# Editing a nanobody against leucine-responsive regulatory protein

A lone arginine stands among the acidic and oily side chains of one surface patch on the bacterial leucine-responsive regulatory protein. Here we compare nanobody variants that cover this patch. Every structure and binding effect below is computed, not measured.

Target: MSLNQVDRQILALIQKDASLSTAEIADKVGLSQSPCWRRISRLEQEGYIKGKVAILEPKKLGFDMLVYAHVRLSSHGRTQLAEFEELIQSYDEVTECYTMAGTMDFMLRIISKGIEGYEQFVRDKLLSLDYVQEVHSNVTMTCVKRSTSLPL

Starting nanobody: EVQLVESGGGLVKPGGSLRLSCAASGFTERIIYMAWFRQAPGKEREFVSAIGRGGSTLYADSVKGRFTISRDNAKNSLYLQMNSLRAEDTAVYYCAAFVLIGWLNYKKYWGQGTLVTVSS

In silico complex, binder last:
């Protein structure tokens, strides 16, 4: 599927501010409202726009601990990997999970309330699993940059 | 040359009691958590109970109220008091130790297991 220049401009605007009205977007890209509405609707239907969410401030809500944890499993059987992946879906503390190339099997992005919350999560949810052999924590300090924008 | 050696397993009738022990030796790192897991014939190994260095405990639902975990930090020993035993408690019981190998970095070590058979 090929996107034209106007489609890219619309996506660029929406990814920065999803609260813009169709009228505001149309004005910025040089369209009237009806053609603009049809283009936005097509971009949504075709899956270029996956959804809209509010971006919250974690520290103001008490989520001041962000850790990237690497996990090594003691077994690499396909069934155990699938079970771990399904289990991770149920943990709200885990906001991202990737399979990894190399010596570790997974990388988890974990957000929690303080270091005590993180330690409790690891103990109760990871170390309680028989196939979890190692957990290595990379604790973040200052968020220097965080962006959801693609370089369109 | 790290070792975890379980003992105290055996044959017991339903409703009976057993006390398992696990002696840890050769560890140079601090053991932060110790735990019991078990594996019944034909089944996957499952969590039973864990205890932290400060005494905090965690139990699997299937054993709550019947099993009591305890720890002697001076001896680096772990215990599991098993009461009101049932046939479904039959399993090889494994001791596990979780050591802190850096700040918030955990590594698990296993014992070789002790067999508990609950049979009439």
């Amino acid at each position: 599927m090929s996107l034209n220049q106007v489609d890219r401009q619309i996506l660029a605007l929406i990814q920065k501010d999803a609260s813009l009205s169709t009228a505001e977007i149309a004005d910025k890209v040089g369209l009237s409202q009806s053609p603009c509405w049809r283009r936005i609707s097509r971009l949504e239907q075709e899956g270029y726009i996956k959804g809209k969410v509010a971006i919250l401030e974690p520290k103001k809500l008490g989520f001041d601990m962000l850790v990237y944890a690497h996990v090594r499993l003691s077994s690499h059987g396909r069934t155990q990997l699938a079970e771990f992946e399904e289990l991770i879906q149920s943990y709200d503390e885990v906001t991202e999970c990737y399979t990894m190339a190399g010596t570790m099997d997974f990388m988890l992005r974990i957000i929690s309330k303080g270091i005590e919350g993180y330690e409790q999560f690891v103990r109760d949810k990871l170390l309680s699993l028989d196939y979890v052999q190692e957990v290595h924590s990379n604790v973040t300090m200052t968020c220097v940059k965080r962006s959801t924008s693609l370089p369109l | 040359e790290v070792q975890l050696v379980e003992s105290g397993g055996g044959l017991v009738k339903p409703g009976g009691s057993l006390r398992l022990s696990c002696a840890a030796s050769g560890f140079t790192e601090r053991i932060i958590y110790m735990a019991w897991f078990r594996q019944a014939p034909g089944k996957e190994r499952e969590f039973v109970s864990a205890i932290g260095r400060g005494g905090s405990t965690l139990y699997a639902d299937s054993v709550k109220g019947r099993f009591t975990i305890s720890r002697d930090n001076a001896k680096n020993s772990l215990y599991l008091q098993m009461n009101s035993l049932r046939a479904e408690d039959t399993a090889v019981y494994y001791c596990a130790a979780f050591v802190l190998i850096g700040w918030l970095n955990y590594k698990k070590y296993w014992g070789q297991g002790t067999l508990v058979t609950v049979s009439s």

Numbering runs sequentially along each chain, without an antibody scheme, making that arginine target R123. Each variant is built on, and compared with, the best design so far: the incumbent.

## Y33W

In the binder's CDR1 loop, Y33 rests against target R123 and L127. What does a larger ring do?

Result: Predicted affinity is essentially unchanged, so tyrosine stays. Tryptophan touches target R123 but loses L127, and its bulk apparently adds little.

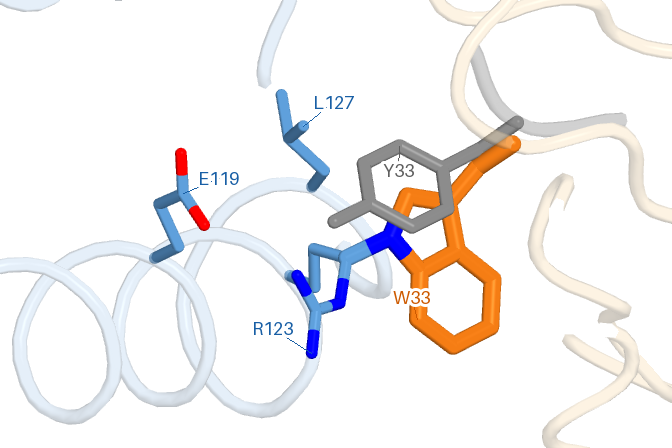
Y33W, with the old side chain in gray, the new in orange, and target E119, R123 and L127 in blue. The close-ups each come from a single predicted structure, whose polar contacts are dashed; the text counts only contacts that most of the models share.

## W103F

In CDR3, binder W103 covers the hydrophobic target residues I115 and V139. How does phenylalanine compare?

Result: The variant ranks higher and becomes the incumbent. Both contacts persist, and binder Y106 gains packing against target V135. The smaller ring may fit more comfortably.

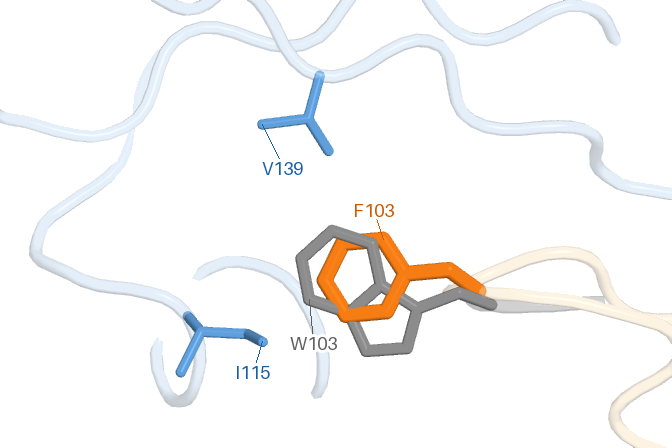
W103F beside target I115 and V139.

## S56E+N105L

Binder S56, in CDR2, hydrogen-bonds to target R123. In CDR3, N105 touches target H136 and bonds to the S137 backbone. What happens with glutamate and leucine?

Result: The pair is predicted to weaken binding. Salt bridges join binder E56 to target R123 and binder R45 to target D130. However, leucine trades the backbone bond for contact with target E134, and binder F103 and L104 lose some packing. These losses may outweigh the bridges, though neither edit is isolated.

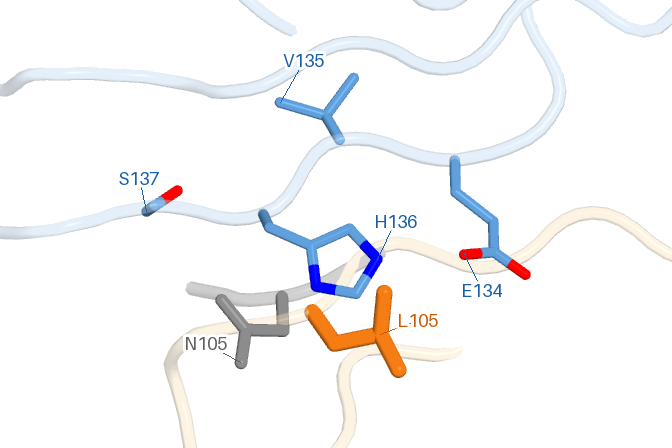
N105L beside target E134, V135, H136 and S137.

## K108W

The binder's CDR3 residue K108 hydrogen-bonds to the target backbone at L129, D130 and V132, while its main chain pairs with target Q133. Can tryptophan substitute?

Result: Predicted affinity is far lower. Tryptophan cannot be placed reliably, probably because a bulky ring cannot mimic lysine's ammonium group among backbone carbonyls.

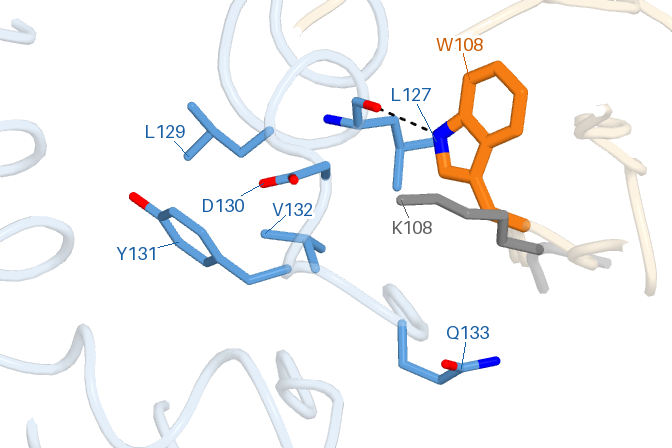
K108W with target L127 and L129 through Q133.

## L104H

Binder L104, in CDR3, nestles against target I115, Y118 and E119, and its backbone bonds to target S137. Does histidine suit this spot?

Result: It ranks worse. The backbone bond survives, but histidine misses target Y118, and binder F103 loses target I115. A polar ring seems poorly suited to this largely oily surface.

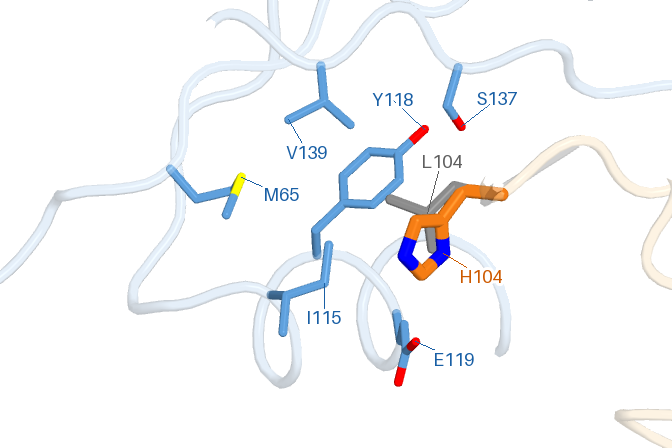
L104H among target I115, Y118, E119 and S137.

## I32D

Binder I32, in CDR1, makes no lasting contact with the target. Does an acid here matter?

Result: The edit is expected to enhance affinity and joins the incumbent. Aspartate also lacks a steady partner, and binder Y106 loses its packing against target V135, so the contacts do not explain the gain.

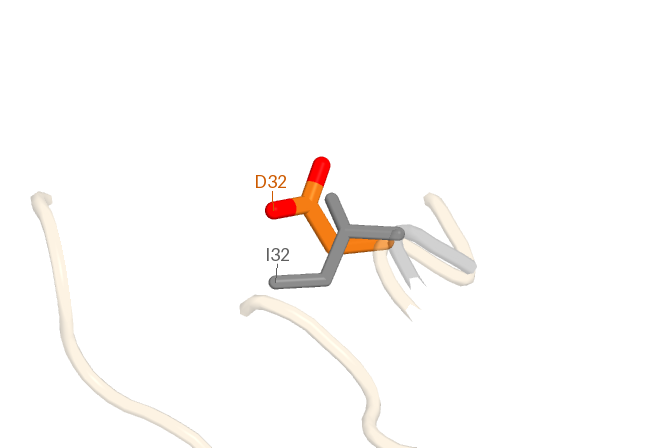
I32D, with no target residue near enough to draw.

## F98L

The binder's CDR3 residue F98 leans on target L127. Can leucine do the same job?

Result: The variant ranks lower. Leucine still reaches target L127, but binder K108 swaps its backbone partner from target D130 to L127, and binder S56 loses its bond to target R123. The ring may help seat the wider interface.

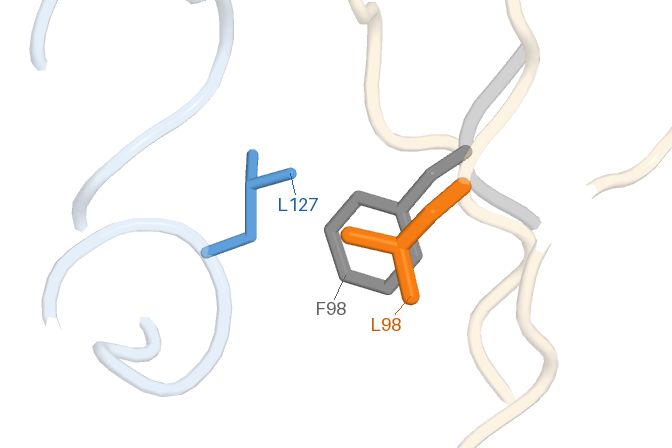
F98L against target L127.

## F103I

Binder F103 lies over target I115 and V139. What if branched isoleucine replaces this CDR3 ring?

Result: The edit is predicted to weaken binding sharply. Isoleucine leaves both partners and only grazes target S137. Since tryptophan and phenylalanine both span the patch, an aromatic ring's reach probably matters.

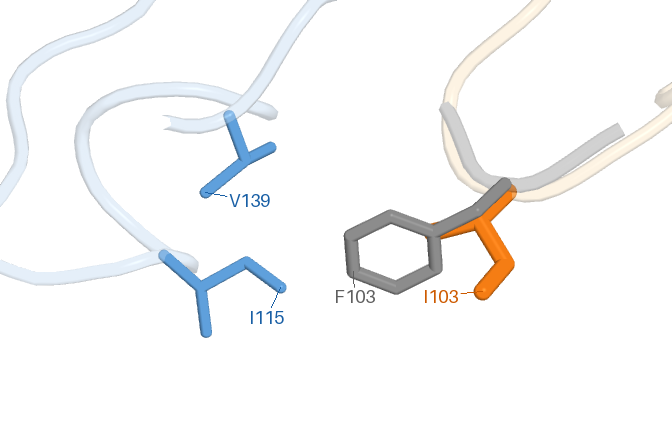
F103I with target I115 and V139.

## L58D+F98Y

Binder L58, in CDR2, touches target D124, while binder F98 meets target L127. How do aspartate and tyrosine fare?

Result: Together they are expected to reduce affinity. Tyrosine keeps its packing and adds a bond to the target L127 backbone, but aspartate puts negative charge beside target D124. Repulsion is plausible, though either edit could be responsible.

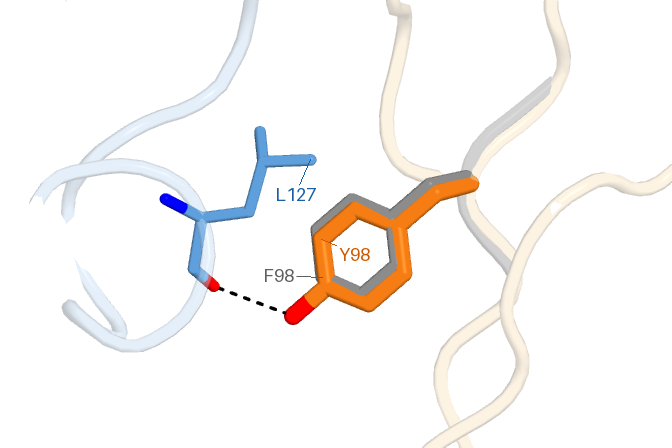
F98Y beside target L127.

## S56I

The hydroxyl of binder S56 offers target R123 a hydrogen bond from CDR2. What does isoleucine do here?

Result: Predicted affinity is lower. Isoleucine merely brushes target R123, suggesting that an oily group is a poor neighbor for this charge.

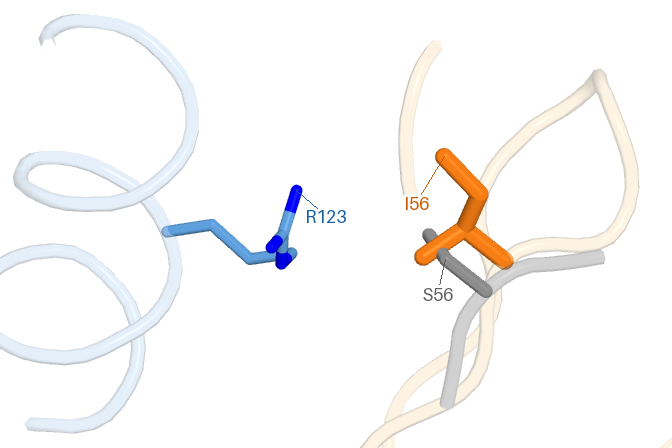
S56I near target R123.

## Y106H

In CDR3, binder Y106 sits against target V122 and L127 and pairs backbones with target V135. Will a smaller ring serve?

Result: The variant ranks far worse, and histidine's position is uncertain. Tyrosine's broader face may be needed to cover these hydrophobic residues and steady the backbone pairing.

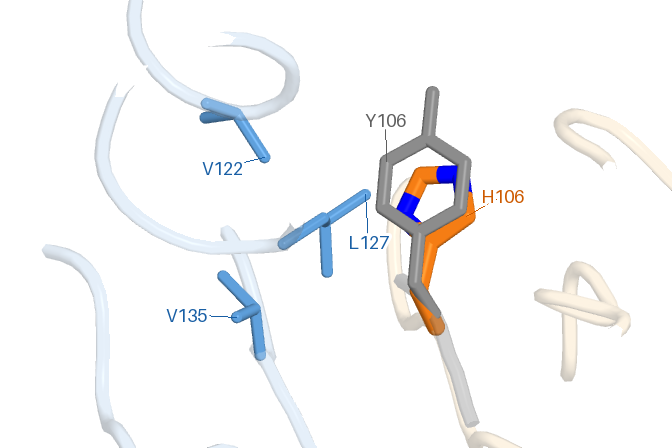
Y106H with target V122, L127 and V135.

## L104S

Binder L104 fills the space beside target I115, Y118 and E119. What follows from putting serine at this CDR3 position?

Result: Predicted affinity is much lower. Serine touches only target S137, adding a hydrogen bond there. Binder F103 loses target I115 and V139, and binder S56 loses its bond to target R123. As with histidine, removing leucine appears to unsettle the neighboring ring.

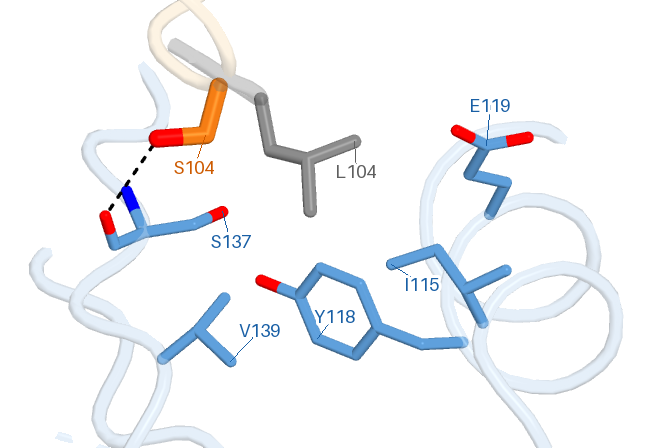
L104S among target I115, Y118, E119, S137 and V139.

## Y33F+F98Y

In the incumbent, Y33 touches target R123 and F98 touches target L127. What if the first ring loses a hydroxyl and the second gains one?

Result: This variant ranks far lower. Binder F33 adds contact with target L127, and binder Y98 again bonds to that residue's backbone, so the contacts leave the drop unexplained. Both variants containing F98Y lose ground, but it is never tested alone.

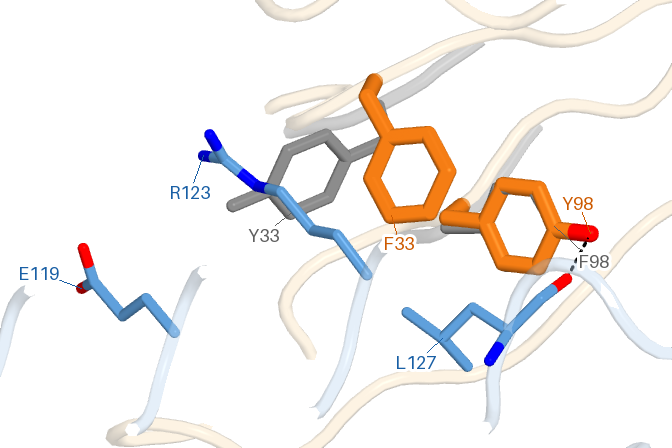
Y33F+F98Y with target E119, R123 and L127.

## Y33H+K107R

Binder Y33 rests on target R123, and binder K107, in CDR3, lies against target E134. How do histidine and arginine compare?

Result: The pair is predicted to strengthen binding, and both edits carry forward. Histidine touches target R123 and L127, while arginine adds a salt bridge to target E134. Target R123 loses its bond to binder S56 but forms a salt bridge with binder D32. Better charge pairing may explain the gain, though neither edit can claim it alone.

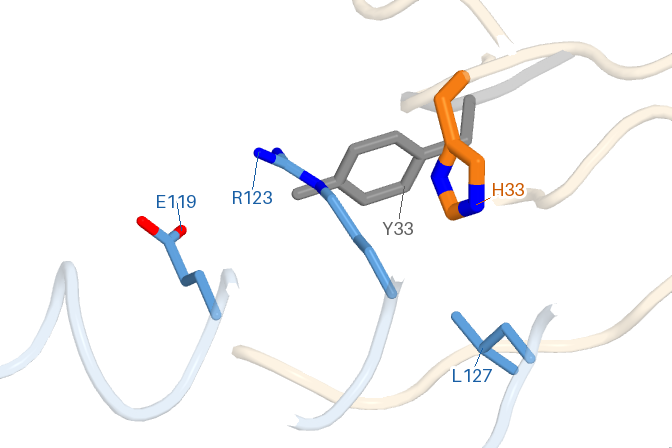
Y33H beside target E119, R123 and L127.

## N105S

From CDR3, binder N105 contacts target H136 and bonds to the S137 backbone. Is serine enough?

Result: The ranking is about level, so asparagine stays. Serine keeps both interactions, suggesting that a small hydrogen-bonding group suffices. Elsewhere, binder I101 reaches target H136, and binder H33 loses target R123.

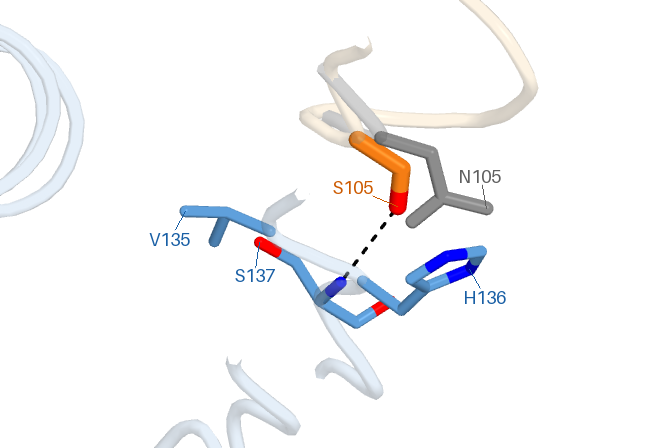
N105S with target V135, H136 and S137.

## The final design

The overall best carries I32D+Y33H+W103F+K107R and ranks far higher than the start.

Final nanobody: EVQLVESGGGLVKPGGSLRLSCAASGFTERIDHMAWFRQAPGKEREFVSAIGRGGSTLYADSVKGRFTISRDNAKNSLYLQMNSLRAEDTAVYYCAAFVLIGFLNYRKYWGQGTLVTVSS

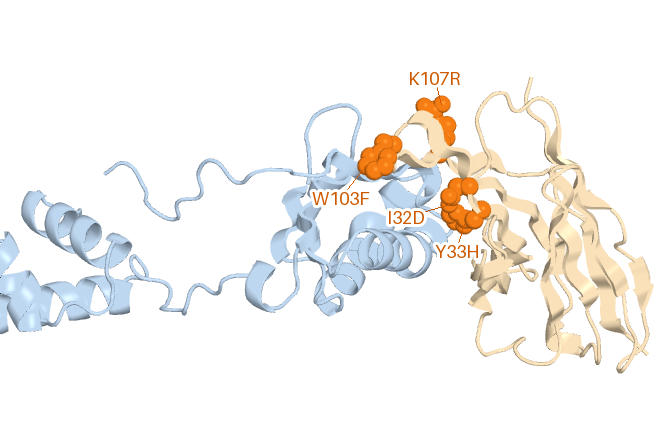
The final complex, with the target pale blue, the binder pale orange and the changed side chains as orange spheres.

## What this target wants

The predictions favor a CDR3 that hydrogen-bonds along the target's Q133 to S137 strand while covering the nearby helical surface. On the binder, that means phenylalanine at 103, leucine at 104 and tyrosine at 106 for packing, a small polar residue at 105, and lysine at 108 to engage the target's loop backbone. Phenylalanine at binder 98 is the preferred partner for target L127.

Around this core, they favor binder D32, H33 and S56 near target R123, and binder R107 opposite target E134, with H33 and R107 supported only as a pair. They argue against losing the ring at binder 98 or 103, putting smaller or more polar residues at 104 or 106, adding a bulky ring at 108, or making 56 oily. More tentatively, they discourage an acid beside target D124. Extra hydrogen bonds and salt bridges appear not to compensate for lost core packing.